# Fitting a nanobody to an AraC/XylS-type helix-turn-helix protein

The target, an HTH araC/xylS-type domain-containing protein from Bacillota, poses a problem of mixed chemistry. Its helices and loops present aromatic and aliphatic side chains among acids and bases, so a binder must cover greasy patches while accommodating the charges beside them.

Target sequence: MLGEAVYIIQNQYSENLTLDDVARQVFISPYYLSHLFREELGVTFLEYLTRIRMEEAKRLLCDRSLTILDISARVGYEDPSYFSKVFKKNTGVSPNQYRK

Starting nanobody: QVQLQESGGGLVQAGGSLRLSCTYSGQDFIPDFMGWFRQAPGKERETVATIRLQNGRTQYADAVKGRFTISRDNAKDTVYLEMNSLKPEDTAVYYCASFEGKGTIDLADNWGQGTQVTVSS

Predicted complex (target, then binder):
């Protein structure tokens, strides 16, 4: 069931995905799923989702035809300012600096 | 580590307004869901309002709908609770919290120290 949850995240990270959405899809409580991530993967659901999104964002930033707004939306963030803050926290630099 | 710091509580007359602020900080800390909870003397802590930081979507307890507004300023790492038309029943300690899910107390990761709101008749 944790493997199912990981598969869902890997295929749905670009959507408006929540812990609750994944838990519903694997038929367990959000509380139990949160516990599984912490105990078995050593990270929270949000940390795991963020990692996947940031790896894809880094890949997309290599394509200079894409705006920061485009990349934000493609990796699942409706708010590009929130995306930029998460990216900087994750990588140490802003998306614009990363692509220099 | 993670720190949540509330401010803006105080004493106000019924019908009045207050704005609470919660500033969040922490190494590698980027919350997604945040919210306000309250606990009146002798009662259990209850959800007041929640917001998802990445998109601004909100939810409110029925008792505060139309009177309270939760909002965010991602540039300032701050969440606000604007409380209008205050009633004596709103008297409580108000807590800021971060969550993994849609703002149930069971999924709260981090809590602030609380700020007292007292509404006199």
């Amino acid at each position: 069931m944790l493997g199912e949850a990981v598969y869902i995240i890997q295929n749905q990270y670009s959507e408006n995905l929540t812990l609750d959405d994944v838990a519903r899809q694997v038929f367990i409580s959000p509380y139990y799923l949160s516990h599984l991530f912490r105990e078995e993967l050593g990270v929270t659901f949000l940390e795991y989702l963020t990692r996947i999104r940031m790896e894809e964002a880094k890949r997309l930033l290599c394509d200079r035809s894409l705006t920061i707004l485009d990349i934000s939306a493609r990796v699942g963030y409706e708010d590009p300012s929130y995306f930029s803050k998460v990216f900087k926290k994750n990588t140490g630099v802003s998306p614009n600096q990363y692509r220099k | 580590q993670v720190q949540l710091q509330e401010s803006g509580g105080g004493l106000v007359q019924a019908g009045g307004s207050l704005r609470l602020s919660c500033t969040y900080s922490g190494q590698d800390f980027i919350p997604d869901f945040m919210g306000w909870f309250r606990q009146a003397p002798g009662k259990e802590r209850e959800t007041v309002a929640t917001i998802r930081l990445q998109n601004g979507r909100t939810q409110y307890a029925d008792a505060v709908k139309g009177r309270f507004t939760i909002s965010r300023d991602n540039a300032k790492d701050t969440v606000y609770l604007e409380m209008n038309s205050l009633k004596p029943e709103d008297t409580a300690v108000y807590y800021c919290a971060s969550f993994e899910g849609k703002g149930t107390i069971d999924l709260a990761d981090n809590w602030g120290q609380g700020t007292q709101v007292t509404v006199s008749s």

Every structure and outcome here is a prediction, with no binding measurement behind it. Residues are numbered sequentially along each chain, without an antibody scheme. All mutations are in the nanobody, and each variant is built on and compared with the current lead, initially the starting design.

## I to K at position 30, R to I at position 52

In CDR1, I30 rests against the target's Y82, V86 and K89. In CDR2, R52 hydrogen-bonds to target N16 and the L17 backbone.

The variant scores far below the starting design. It has no reliable pose, so new contacts cannot be read. Lysine may be repelled by K89, and isoleucine cannot make arginine's side-chain hydrogen bonds; either could be responsible.

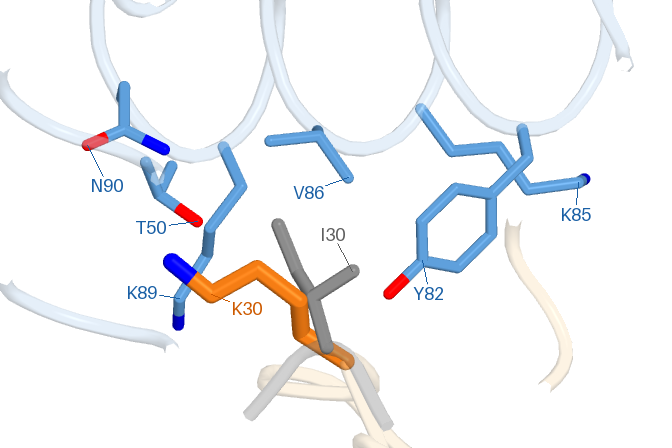
I to K at position 30 near target Y82, V86 and K89, with the old side chain gray, the new one orange and target residues blue. Here and below, any dashes link polar atoms that lie close in one sampled model; the text follows the consensus of the predictions, so the two can differ.

## P to K at position 31, G to D at position 101

The binder's P31 makes a backbone hydrogen bond to target Y82, while G101 in CDR3 only grazes target L19 and D20.

This pair falls far below the lead. K31 keeps the backbone bond, and D101 packs against L19 but brings its charge close to D20. The binder's K102 loses its backbone bond to D20, and I30 leaves target Y82 and V86. Repulsion between the acids is a plausible contributor.

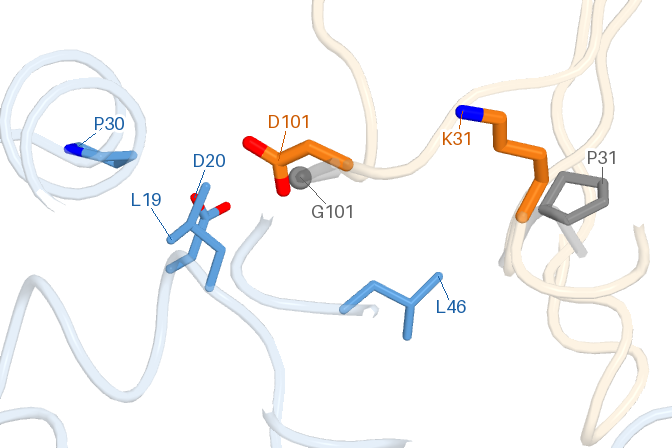
G to D at position 101 and P to K at position 31, with target L19, D20, P30 and L46.

## F to H at position 29, N to S at position 55

The binder's F29 brushes target K89, and N55 lies against target E78.

The variant scores level with the lead and is not kept. H29 meets target E47, and S55 still touches E78. Binder Q54 and E100 gain hydrogen bonds to the backbones of target D79 and F45, with no evident net benefit.

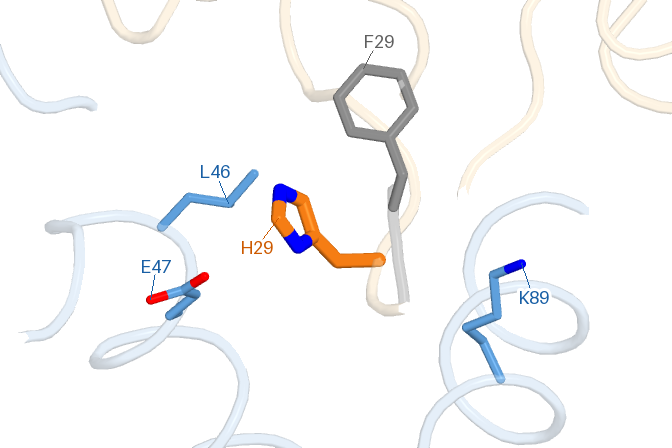
F to H at position 29, with target L46, E47 and K89.

## I to L at position 30, F to Y at position 33

The binder's I30 covers target Y82, V86 and K89, and F33 sits on target T18.

These conservative mutations score below the lead. L30 keeps isoleucine's partners and adds target K85, but Y33 makes only glancing contact with T18. The added hydroxyl may fit poorly there, though leucine could share the blame.

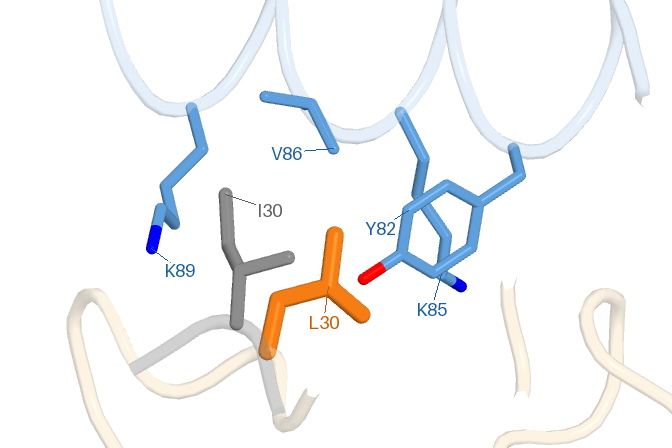
I to L at position 30, with target Y82, K85, V86 and K89.

## P to G at position 31, L to V at position 107

Binder P31 bonds to target Y82 through its backbone. L107, in CDR3, spans the target's L19, P30 and Y31.

The result scores below the lead. G31 preserves the backbone bond, although binder I30 slips off Y82. V107 reaches only Y31, suggesting that valine is too short to cover this hydrophobic patch.

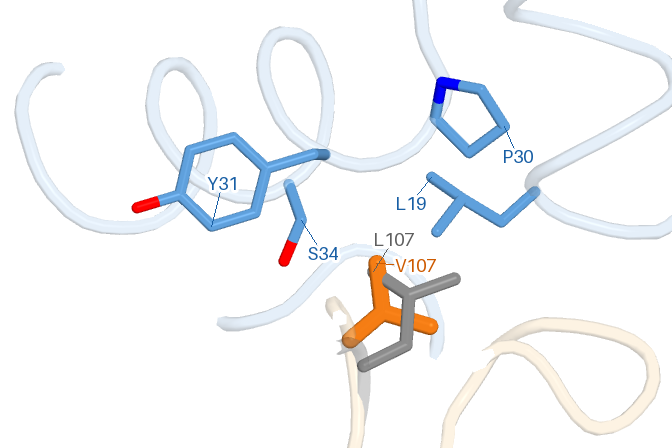
L to V at position 107, with target L19, P30, Y31 and S34.

## I to E at position 30, P to G at position 31

In the lead, binder I30 packs against target Y82, V86 and K89, beside the backbone bond from P31 to Y82.

This variant scores above the lead and replaces it, carrying both mutations forward. E30 forms a salt bridge with K89 and touches target E47, while G31 gives up the Y82 bond and skims target L46. Elsewhere, binder R52 settles on target T18, N74 on Y82, and the G103 backbone bonds to target D20.

Glycine's flexibility may let CDR1 rearrange around the glutamate. It also appeared in the preceding, lower-scoring variant, so it is no guarantee of improvement.

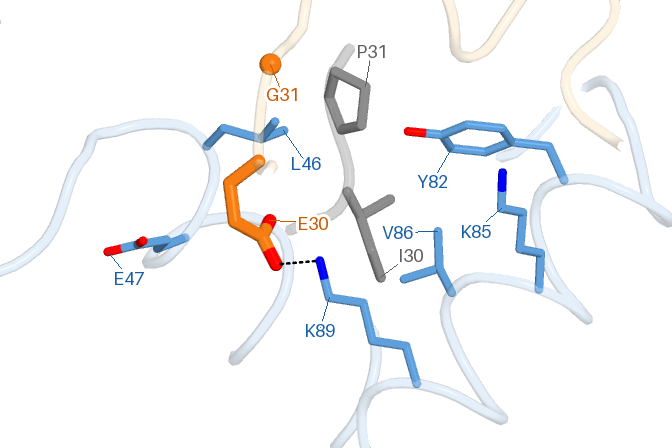
I to E at position 30 and P to G at position 31, with target L46, E47, Y82 and K89.

## N to S at position 55, G to S at position 103

In the new lead, binder N55 hydrogen-bonds to target N16, and the G103 backbone to target D20.

The serines score below the lead. Both bonds disappear: S55 only brushes target E78, and S103 has no persistent partner. Serine at 55 was tolerated earlier, which casts suspicion on position 103, but the asparagine then had no N16 bond to lose.

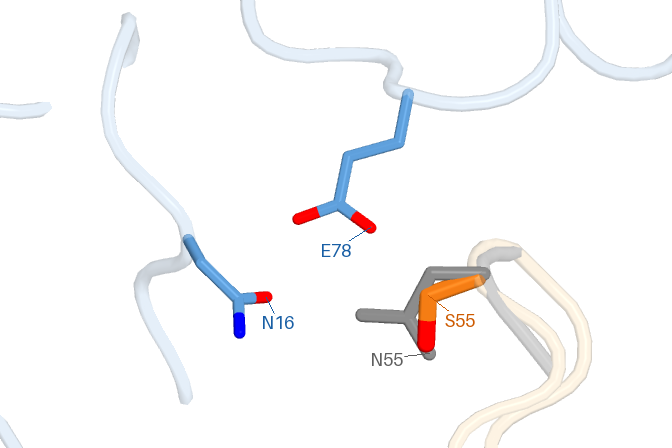
N to S at position 55, with target N16 and E78.

## F to Q at position 29, E to S at position 100

The binder's F29 now makes a backbone hydrogen bond to target K89. E100 hydrogen-bonds to target S34 and forms a salt bridge with R38.

The variant ends up below the lead. Q29 packs against target L46 and T50, hydrogen-bonding to the latter, while S100 hardly reaches S34 or R38. Serine lacks glutamate's length and charge, which probably costs more than the new contacts return.

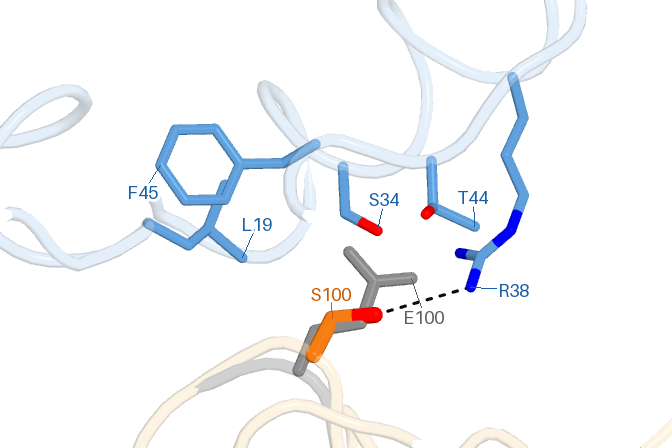
E to S at position 100, with target L19, S34 and R38.

## Q to D at position 27, N to R at position 55

Binder Q27 lies at the edge of target K89, and N55 bonds to target N16.

Together the mutations score far below the lead. D27 remains peripheral. R55 keeps the N16 bond and adds a hydrogen bond to the target's G76 backbone and a salt bridge with E78. However, it approaches target R53, and binder R57 loses its own bridge to E78. The arginine may simply displace an existing partner while adding repulsion.

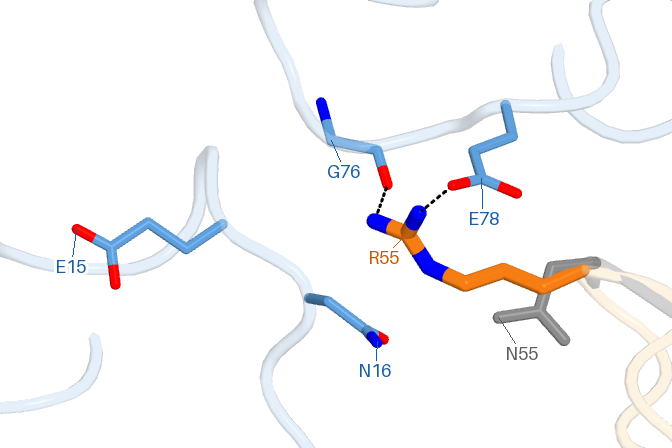
N to R at position 55, with target N16, G76 and E78.

## D to M at position 32, L to H at position 107

Binder D32 rests on target L46, and L107 in this lead packs against target Y31.

This variant also scores far below the lead. M32 and H107 keep those partners, but the pose shifts: binder R52 loses its contacts with target L17 and T18, while D28 finds target T50 and Y77. Polar histidine may suit the patch around Y31 poorly, or the longer methionine may disturb CDR1.

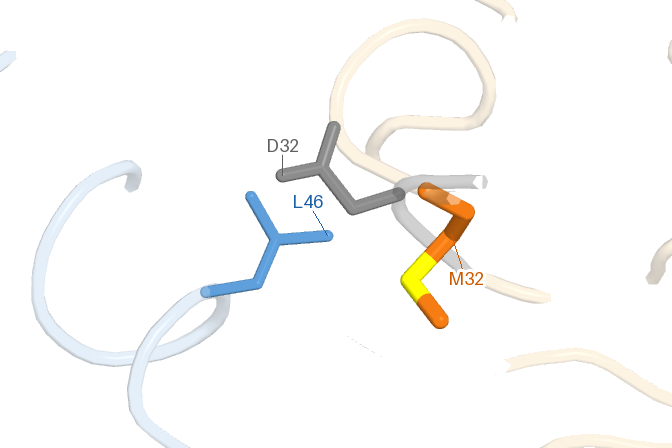
D to M at position 32, with target L46.

## Q to M at position 54, N to D at position 55

The binder's Q54 hydrogen-bonds to target R53 and packs against Y82, while N55 bonds to target N16.

The pair scores below the lead. M54 lies against target Y77 and Y82 but loses the R53 bond. D55 retains the N16 bond while placing an acid near target E78. Both the missing bond and the repulsion could count against it.

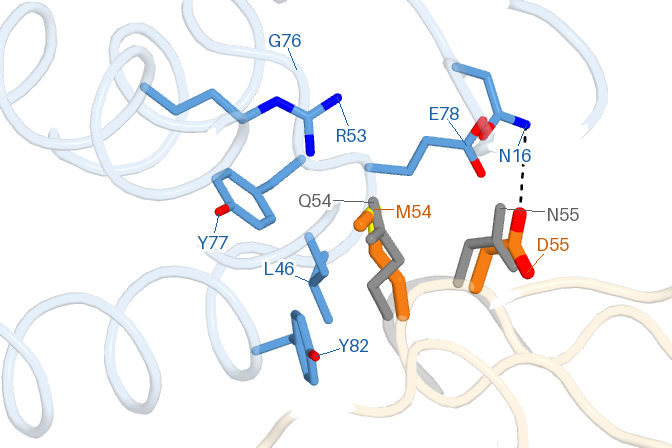
Q to M at position 54 and N to D at position 55, with target N16, R53, Y77, E78 and Y82.

## G to N at position 31, G to A at position 103

Binder G31 skims target L46, and G103 bonds through its backbone to target D20.

Replacing these glycines puts the variant far below the lead. N31 still only skims L46, and A103 loses the bond, as serine did. The contacts hardly explain so large a drop; the loops may need backbone conformations that favor glycine.

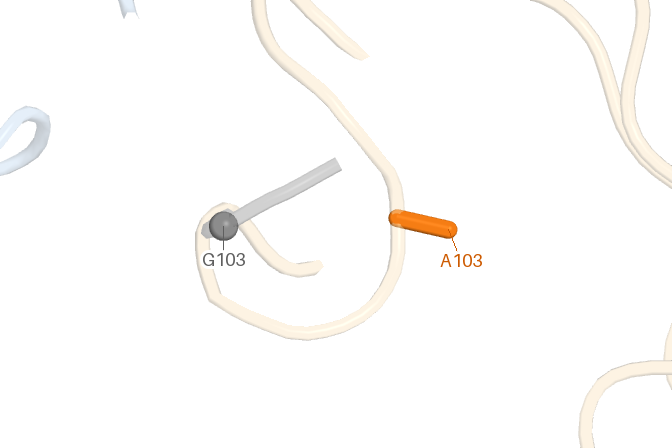
G to A at position 103, with the old binder overlaid on the new pose and no target residue close enough to draw.

## A to V at position 108, D to Q at position 109

In CDR3, A108 has no lasting target contact, whereas D109 forms a salt bridge with target R38.

The variant scores above the lead, and both mutations are kept. V108 stays off the target, and Q109 gives up the bridge, just grazing target R38 and T44. Binder L107 regains target L19 and P30, and K102 packs against D20, although G103 loses its bond there. A reseated CDR3 with fuller hydrophobic contact may outweigh the losses.

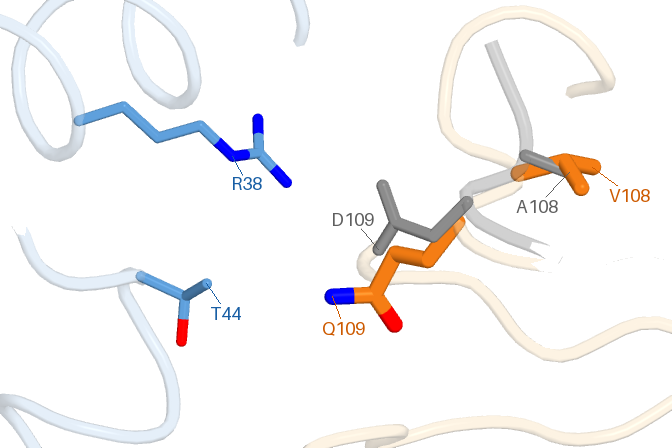
D to Q at position 109 and A to V at position 108, with target R38 and T44.

## F to Q at position 29, Q to I at position 54

The binder's F29 backbone bonds to target K89, and Q54 engages target R53 and Y82.

This combination scores far below the lead. Q29 makes only fleeting contact with target E47 and K89. I54 packs against target Y77 and Y82 without bonding to R53. As with methionine, extra aromatic contact may not replace that polar interaction, though Q29 has also appeared in a lower-scoring variant.

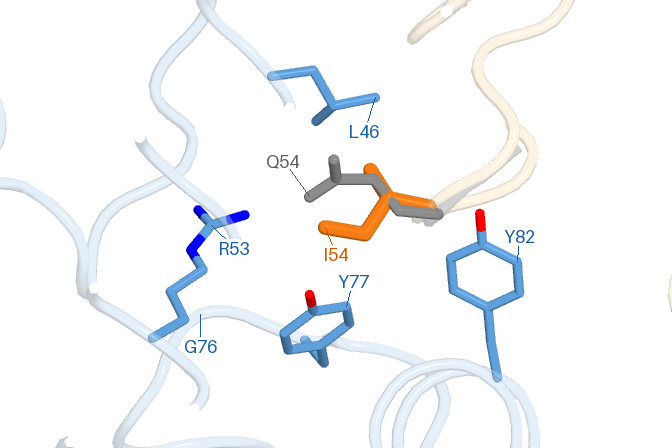
Q to I at position 54, with target R53, Y77 and Y82.

## F to L at position 99, T to S at position 104

Neither of these CDR3 residues contacts the target consistently in the lead.

With both mutations the variant scores above the lead and takes its place. L99 and S104 also stay clear of the target, and binder E30 loses its salt bridge with target K89. The contacts do not explain the gain, which might arise within the loop.

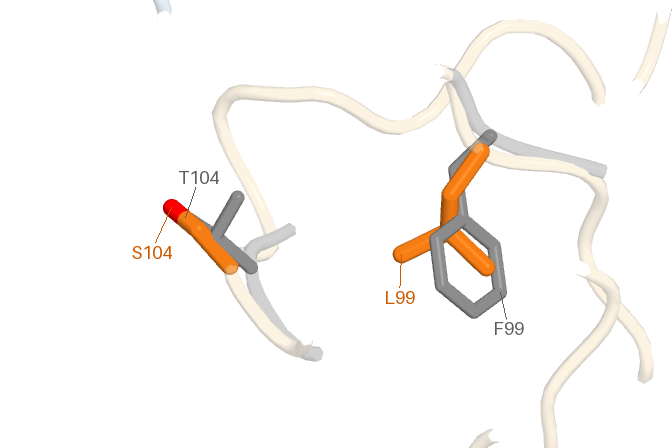
F to L at position 99 and T to S at position 104, with no target residue close enough to draw.

## E to L at position 30, D to E at position 32

Binder E30 now lies against target E47 despite their like charges, and D32 rests on target L46.

The variant scores below the lead. L30 removes the like-charge pairing and packs against target L46, E47 and T50, while E32 stays on L46. In CDR2, however, Q54 and N55 lose their hydrogen bonds to target R53 and N16. A local gain in CDR1 seems to come at the neighboring loop's expense.

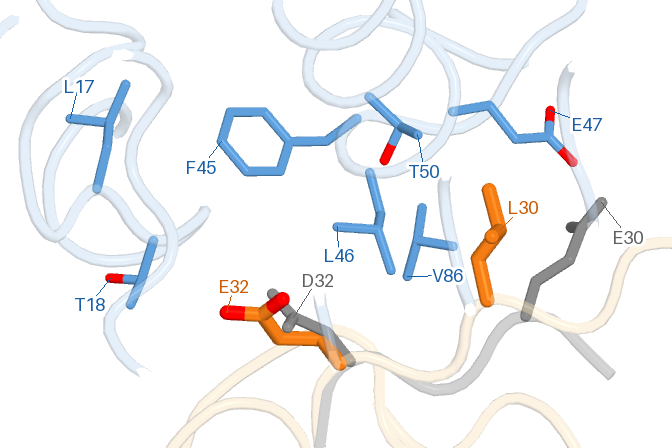
E to L at position 30 and D to E at position 32, with target L46, E47 and T50.

## The resulting design

The best design carries E30, G31, L99, S104, V108 and Q109. It scores far above the start, and its interface is predicted with confidence.

Final sequence: QVQLQESGGGLVQAGGSLRLSCTYSGQDFEGDFMGWFRQAPGKERETVATIRLQNGRTQYADAVKGRFTISRDNAKDTVYLEMNSLKPEDTAVYYCASLEGKGSIDLVQNWGQGTQVTVSS

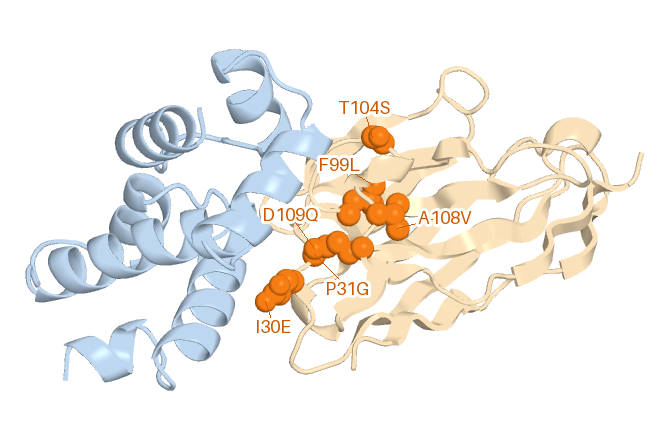
The whole final complex, with the target pale blue, the binder pale orange and side chains that differ from the start as orange spheres.

## What this target wants from a binder

Because mutations came in pairs, individual preferences remain inferences. In CDR3, the predictions favor leucine at 107 across the target's L19, P30 and Y31, and glutamate at 100 against S34 and R38. Binder K102 meets target D20, and glycine is preferred at 101 and 103. The salt bridge from position 109 appears dispensable.

In CDR2, they favor hydrogen-bonding side chains: R52 for target N16 and L17, Q54 for target R53, and N55 for N16, with R57 pairing with target E78. Framework R72 and D77, never varied, form salt bridges with target D79 and K85. In CDR1, the favored arrangement is E30 with G31, with D32 on target L46 and F33 on T18.

The predictions argue against acids beside target D20 or E78, arginine at 55, hydrophobic replacements at 54, and a shorter or more polar residue at 107. An added contact is a poor guide if it displaces an established one elsewhere.